Designing a Minibinder Against a Bacterial Relaxase

The target is a bacterial relaxase, or possibly one domain of it, with this sequence: MTYNLIERIENLRKNDKNKSCAAVVRYLRNEKHIKVNTSEFSLFARGTYDPPKSELVLSEADKLVTRWEHEAKYDTERNGSVTA

The starting binder is a helical protein of 93 residues: SDDLSEESKKAMFKVLQKALKKHGIDLIEYAEKNFKDYKDKKDLKKKVKKDKKTKEGKKVYKIAKEAMDLDEEDDVDEFLVITVEEALKAAQN

Predicted structure:
Amino acid sequence: MTYNLIERIENLRKNDKNKSCAAVVRYLRNEKHIKVNTSEFSLFARGTYDPPKSELVLSEADKLVTRWEHEAKYDTERNGSVTA
Amino acid sequence: SDDLSEESKKAMFKVLQKALKKHGIDLIEYAEKNFKDYKDKKDLKKKVKKDKKTKEGKKVYKIAKEAMDLDEEDDVDEFLVITVEEALKAAQN
């Protein structure tokens, strides 16, 4: 789940440039008050470096990305609906 | 200064070092050649941004961006500053 965050964010970005790793990090810092920068997030999400703090960072990032994916799916279903 | 742990900075350095090595670039040599004379962190950031205008600097930038999945130029710049500093520390030994 959290190991593919980068890929999930990249997929979201195809349709909404505001959905980026940098945007996830800004949310974590501003809304969740988690001290992390984008390079640290990348290390954690890639599994390259796994300190104890990475668990909280990845868990909160996963919640946000999941919400974004739900929003994108809802928007696609509305826009792709056939109307009479 | 920055809030990053030394372990985080070393991990970033190792990621970039490995990525550059695949392209025939020695990170420590690159850092020494272009940045050993920097005065402070602000100066290093300025030099990193200027180096992106060169052929070698553009290549390093692209490799760094891809290796870390960074989508914003300022984040790549910050990453490069961190890893160049680590490379220069390694060069002193």
């Amino acid at each position: 789940m959290t190991y593919n965050l980068i890929e999930r964010i990249e997929n979201l970005r195809k349709n909404d440039k505001n959905k980026s790793c940098a945007a996830v990090v800004r949310y974590l810092r501003n809304e969740k008050h988690i001290k992390v920068n984008t390079s640290e997030f990348s290390l954690f999400a890639r599994g390259t470096y796994d300190p104890p703090k990475s668990e909280l960072v990845l868990s909160e990032a996963d919640k946000l990305v999941t919400r974004w994916e739900h929003e994108a799916k809802y928007d696609t279903e509305r826009n792709g609906s056939v109307t009479a | 200064s920055d809030d990053l742990s030394e372990e985080s900075k070393k991990a970033m350095f190792k990621v970039l070092q490995k990525a550059l090595k695949k392209h025939g670039i020695d990170l420590i040599e690159y850092a020494e050649k272009n940045f050993k004379d920097y005065k402070d962190k602000k100066d290093l950031k300025k030099k990193v941004k200027k180096d992106k205008k060169t052929k070698e600097g553009k290549k390093v930038y692209k490799i760094a961006k891809e290796a870390m999945d960074l989508d914003e130029e300022d984040d790549v710049d910050e990453f490069l500053v961190i890893t160049v500093e680590e490379a220069l520390k390694a060069a002193q030994n």

The site includes a helical stretch of the target bearing Thr38, Ser39, Glu40, Ser42, Leu43 and Arg46, with Tyr49 in a nearby loop. It extends to the target's Ile6, Glu10, Arg13, Cys21, Ala22 and Arg26. All structures and effects on binding described here are computed, not measured. Each candidate is made from the running best, and substitutions always refer to the binder.

The first candidate combines Asp43→Glu and Ala67→Met. The binder's Asp43 has no steady contact with the target, while Ala67, in the fourth helix, makes a backbone hydrogen bond to the target's Arg46. The pair renders the binder stickier in the prediction, and both are carried forward. Glu43 still has no steady partner and Met67 keeps the same bond, so local contacts do not explain the gain. Elsewhere, the binder's Ser8 settles against the target's Glu40 and Tyr49 and its Leu4 reaches Asn37, while its Ala11 leaves Leu43 and its Asp71 loses a bond to the Cys21 backbone.

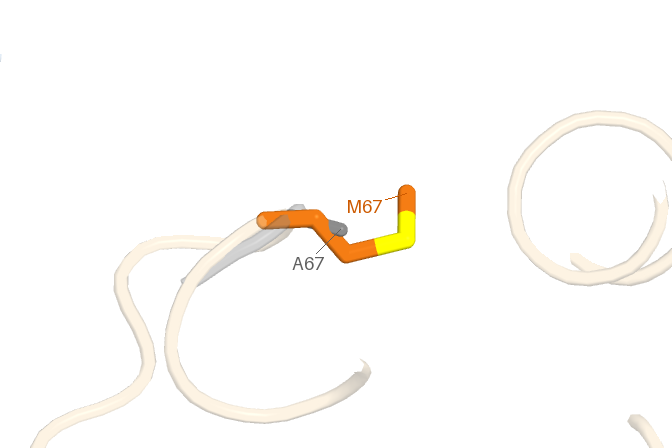
Ala67→Met, with no target residue near enough to draw; in close-ups the old side chain is gray, the new one orange and target residues blue. These views use one predicted model apiece and draw its polar contacts as dashes; some don't hold up in repeat predictions, and the text doesn't count them.

Next come Leu70→Asn and Asp71→Gln, in the loop after the fourth helix. Leu70 rests on the target's Thr38, and Asp71 forms a salt bridge with its Arg13. The variant is predicted to bind far less strongly than the running best. It finds no reliable placement on the target. Losing a nonpolar contact and a charge pair together may be responsible, though their shares cannot be separated.

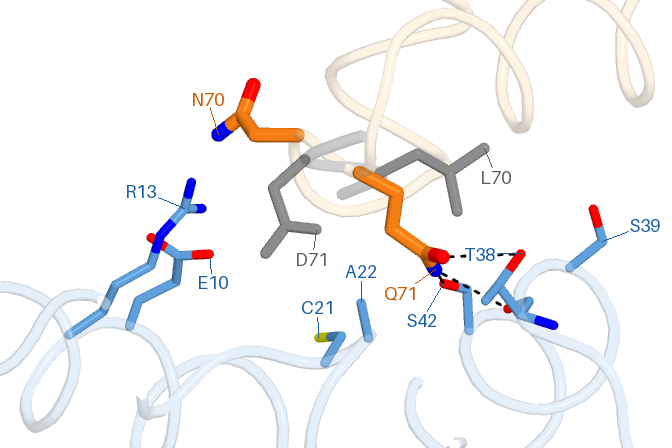
Leu70→Asn and Asp71→Gln, with target residues including Arg13, Cys21, Ala22 and Thr38.

Consider Asp71→Gly with Glu72→Leu. Asp71 pairs with the target's Arg13, while Glu72 lies against Ala22 and pairs with Arg26. The change greatly hurts predicted binding, and the complex has no trustworthy arrangement. Neither new residue can form a salt bridge, and glycine may also loosen the loop.

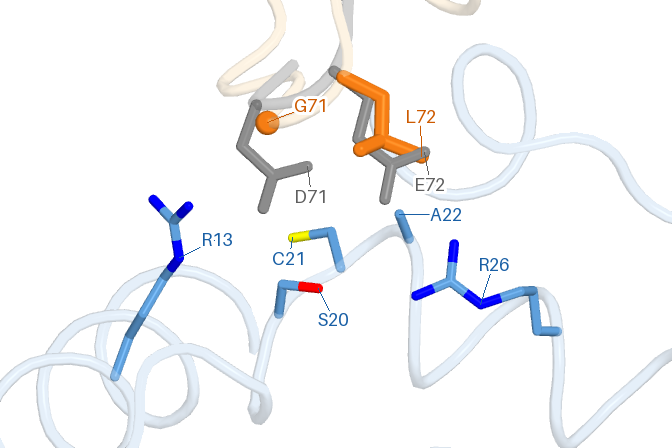
Asp71→Gly and Glu72→Leu, laid onto the earlier design's pose, near the target's Arg13, Ala22 and Arg26.

Ser8→Gln alters the first helix, where the serine nestles against the target's Glu40 and Tyr49 and hydrogen-bonds to both. The computed verdict is much poorer binding. No dependable docking emerges. Glutamine can also make hydrogen bonds, but it is probably too long for a space that suits serine's short hydroxyl arm.

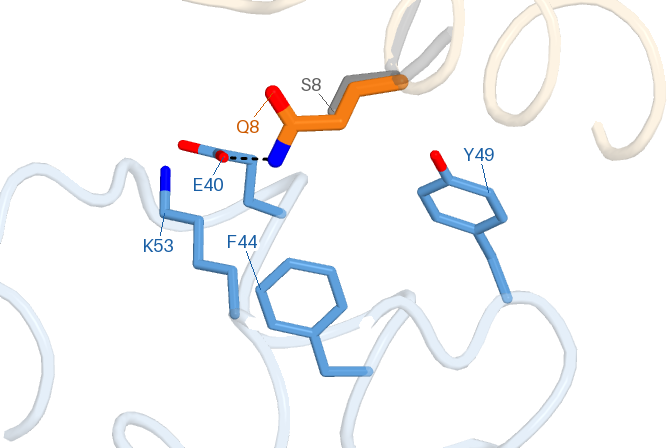
Ser8→Gln beside the target's Glu40, Phe44, Tyr49 and Lys53.

Ser8→Thr is paired with Met68→Phe. Ser8 links the target's Glu40 and Tyr49; Met68 lies on Ser39 and Leu43 and makes a backbone hydrogen bond to Ser42. These substitutions leave the modelled binder less sticky. Phe68 keeps methionine's contacts and leans on Ser42 as well, but Thr8 holds only Tyr49, and the binder's Leu4 slips off Asn37. Threonine's extra methyl group may prevent the bond to Glu40, though either substitution could cause the decline.

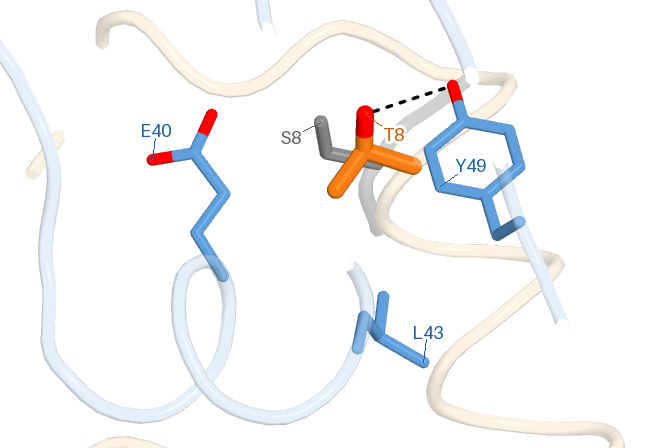
Ser8→Thr beside the target's Glu40, Leu43 and Tyr49.

The next candidate carries Leu4→Gln and Asp75→Arg. Leu4 touches the target's Asn37 and Glu40, and Asp75, in the fifth helix, hydrogen-bonds to its Thr38. Binding is expected to be far weaker than for the running best. The binder's position becomes uncertain. A long, positive arginine is a poor substitute for a short hydrogen-bond acceptor, and glutamine gives up leucine's nonpolar surface; either may matter.

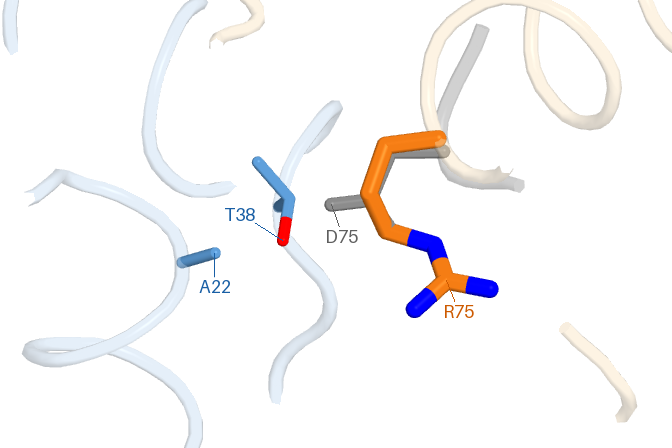
Asp75→Arg near the target's Ala22 and Thr38.

Now take Glu7→Lys and Leu70→Met. The binder's Glu7 lies against the target's Tyr49, and Leu70 against Thr38. Together the substitutions hurt predicted binding. Met70 touches both Thr38 and Ser39, but Lys7 only grazes Tyr49. The weakened tyrosine contact is a plausible cause, although it is not tested alone.

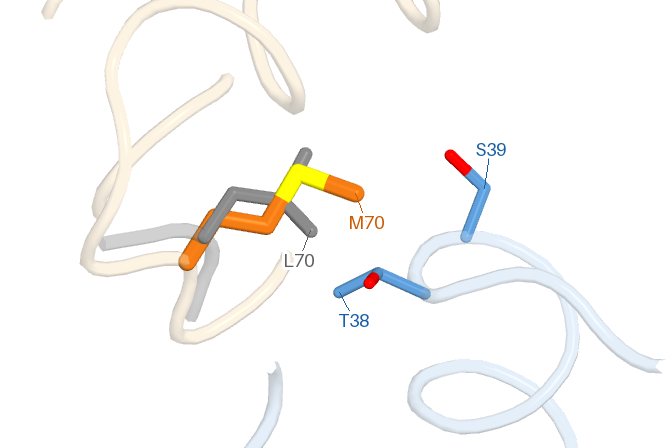
Leu70→Met beside the target's Thr38 and Ser39.

Ser8→Asn and Glu72→Gly affect separate patches: the serine's hydrogen bonds to the target's Glu40 and Tyr49, and the glutamate's contacts with Ala22 and Arg26. The predicted result is much poorer binding, with no convincing bound structure. Asparagine may crowd the serine's niche, while glycine has no side chain to offer Arg26.

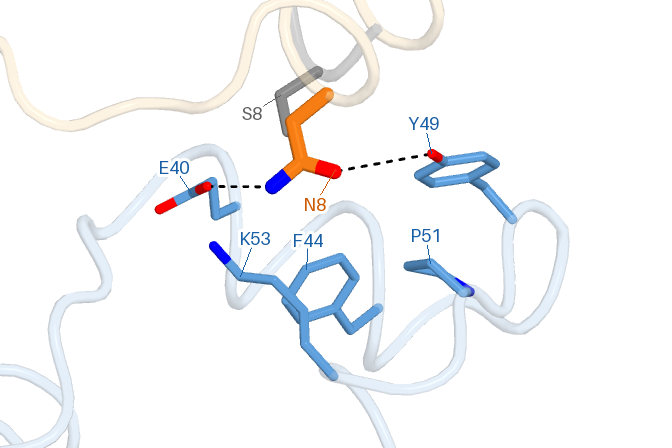
Ser8→Asn among the target's Glu40, Phe44, Tyr49, Pro51 and Lys53.

Another candidate joins Ser8→Asp to Glu78→Leu. Ser8 bonds to the target's Glu40 and Tyr49, whereas Glu78 merely brushes Asn37. The pair makes the binder far less sticky in the model. Leu78 remains peripheral. Asp8 still bonds to Tyr49 but puts a negative charge beside Glu40, and this exchange of a hydrogen bond for repulsion is the likelier cause.

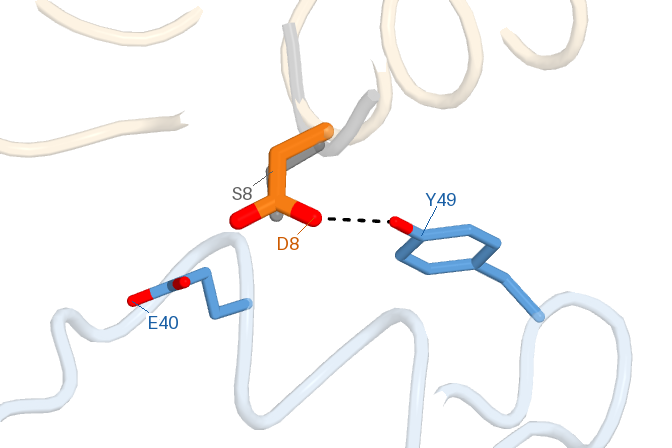
Ser8→Asp beside the target's Glu40 and Tyr49.

Glu72→Tyr is tested alone, replacing the residue that touches the target's Ala22 and pairs with Arg26. The variant is computed to bind far less strongly than the running best. Tyr72 still covers Ala22, but the salt bridge is gone, as is the hydrogen bond from the binder's Asp75 to Thr38. Surface contact apparently cannot replace the charge, which fits the earlier leucine and glycine variants.

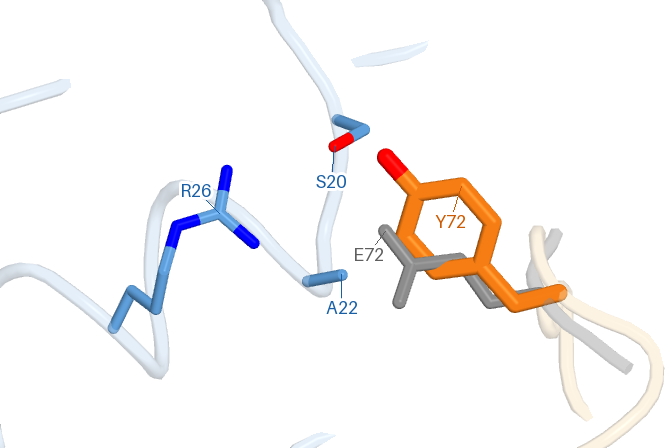
Glu72→Tyr near the target's Ser20, Ala22 and Arg26.

Turn to Asp71→Glu, which lengthens the side chain paired with the target's Arg13 by one carbon. It helps predicted binding and joins the running best. Glu71 lies against Arg13, Ser20 and Cys21 and hydrogen-bonds to the backbone of Cys21 and Ala22, although the salt bridge is no longer seen. The extra reach probably lets the carboxylate accept bonds from backbone NH groups, which are well-defined anchors because they move less than long side chains.

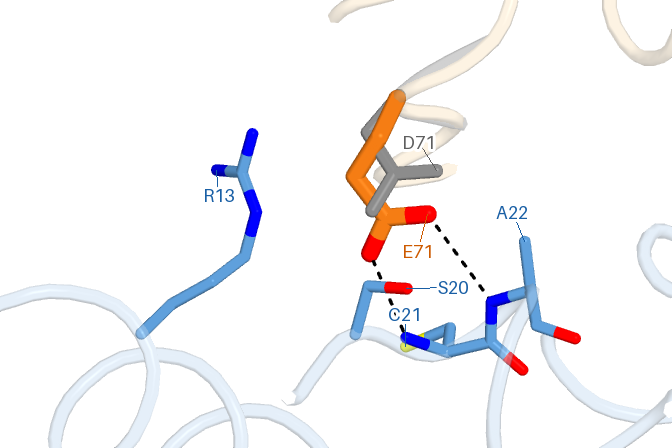
Asp71→Glu with the target's Arg13, Ser20, Cys21 and Ala22.

Leu4→Ala accompanies Asp75→Gln. Leu4 spans the target's Asn37 and Glu40, and Asp75 bonds to Thr38. The calculation points to much poorer binding. Ala4 reaches only Glu40, and Gln75 touches Thr38 without a hydrogen bond. The binder's Asp3 gains contacts with the target's Lys35, Val36 and Lys53, but its Ser8 loses a bond to Tyr49 and its Glu72 leaves Ala22 and Arg26. Such scattered changes suggest that the whole binder shifts.

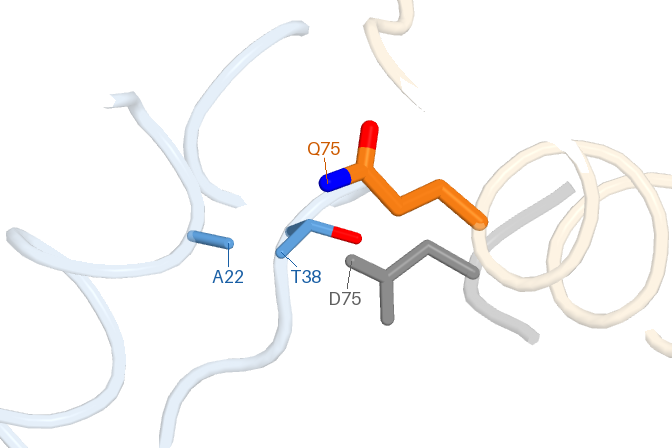
Asp75→Gln near the target's Ala22 and Thr38.

The following candidate has Ala11→Thr and Asp69→Arg. Ala11 touches the target's Tyr49. Asp69 lies against Ile6 and pairs with Arg46, but also sits near the like-charged Glu10. The substitutions make the binder stickier in the prediction, and both are kept. Arg69 gives up Arg46, stays on Ile6 and forms salt bridges with the target's Glu7 and Glu10. Thr11 reaches Leu43 as well as Tyr49, and the binder's Phe79 now meets Ser39. Turning repulsion into attraction and filling space near Leu43 may both contribute; neither is isolated.

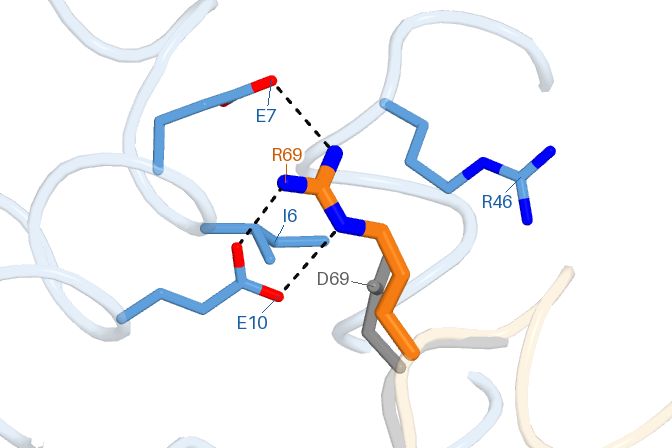
Asp69→Arg with the target's Ile6, Glu7, Glu10 and Arg46.

Met68→Phe now appears alone, replacing the methionine that lies on the target's Ser39 and Leu43 and bonds through its backbone to Ser42. The variant is predicted to bind less strongly than the running best. Phe68 keeps that bond and touches Ser42 and Leu43, but leaves Ser39, and the binder's Ser8 sits less snugly against Tyr49. A rigid ring probably adapts to this surface less well than a flexible chain.

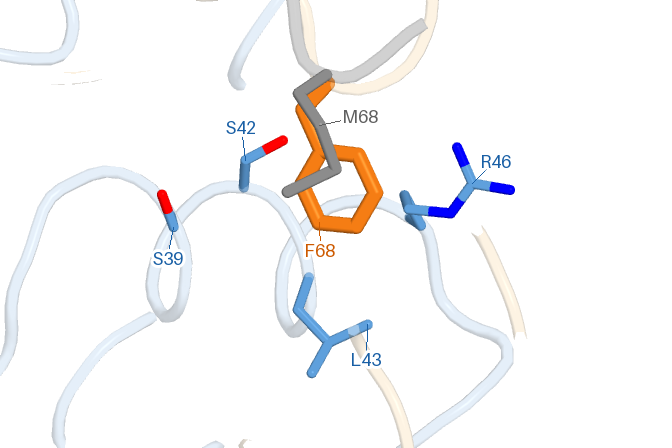
Met68→Phe with the target's Ser39, Ser42, Leu43 and Arg46.

Consider next Glu7→Ala and Glu71→Ala. The binder's Glu7 rests on the target's Tyr49, while Glu71 contacts Arg13 and the stretch from Ser20 to Ala22. The pair hurts modelled binding. Ala7 scarcely reaches Tyr49, and Ala71 retains only Arg13. The loss of the hydrogen bonds to the target's backbone is a likely cost, though the truncation at position 7 may add to it.

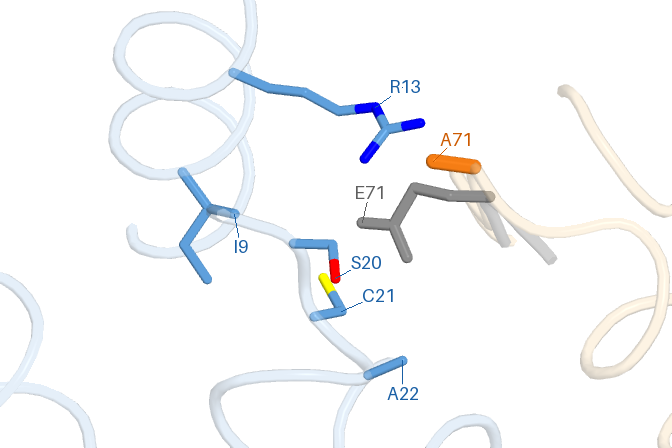
Glu71→Ala near the target's Arg13, Ser20, Cys21 and Ala22.

Val15→Glu is combined with Met68→Phe. Val15 makes only glancing contact with the target's Leu43, while Met68 engages Ser39, Ser42 and Leu43. The predicted outcome is poorer binding. Glu15 gains a salt bridge with the target's Arg46 and a hydrogen bond to Thr48. Phe68 also reaches Arg46 but again leaves Ser39, and the binder's Ser8 again loosens against Tyr49. Since phenylalanine is unfavorable by itself, the value of Glu15 remains open.

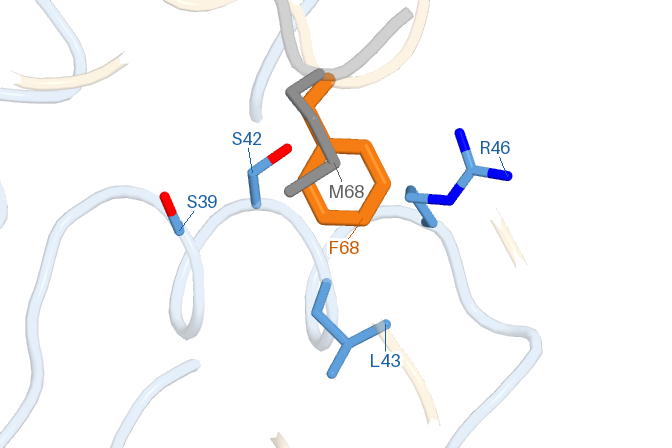
Met68→Phe, from the candidate that also carries Val15→Glu, with the target's Ser39, Ser42, Leu43 and Arg46.

The best design overall carries Ala11→Thr, Asp43→Glu, Ala67→Met, Asp69→Arg and Asp71→Glu. It is predicted to bind far better than the starting design, with a confidently modelled interface, and its sequence is: SDDLSEESKKTMFKVLQKALKKHGIDLIEYAEKNFKDYKDKKELKKKVKKDKKTKEGKKVYKIAKEMMRLEEEDDVDEFLVITVEEALKAAQN

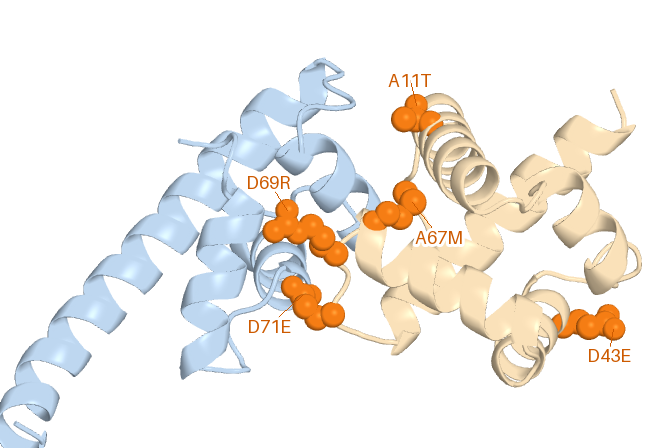
The final complex, with the target pale blue, the binder pale orange and side chains that differ from the start as orange spheres.

For this target, the predictions favor a binder that engages it through both the first helix and the segment from position 67 to 75. In the helix, they favor a small serine at 8, bonding to the target's Glu40 and Tyr49, with Glu7 and Thr11 also against that tyrosine and Met12 over Ser39, Glu40 and Leu43. In the other segment, they favor flexible methionine at 68, a positive side chain at 69 facing the target's Glu7 and Glu10, glutamate at 71 to reach the Cys21 and Ala22 backbone, and an acid at 72 for Arg26. The binder's Leu4 near Asn37, and its Leu70 and Asp75 at Thr38, also appear worth keeping, although evidence for these and for positions 7, 11 and 69 comes only from paired substitutions.

The predictions argue against a larger or negative residue at 8, phenylalanine at 68, and removal of the acids at 71 and 72. New contacts alone do not ensure better predicted binding, especially when they disturb the hydrogen bonds and charge pairs already in place.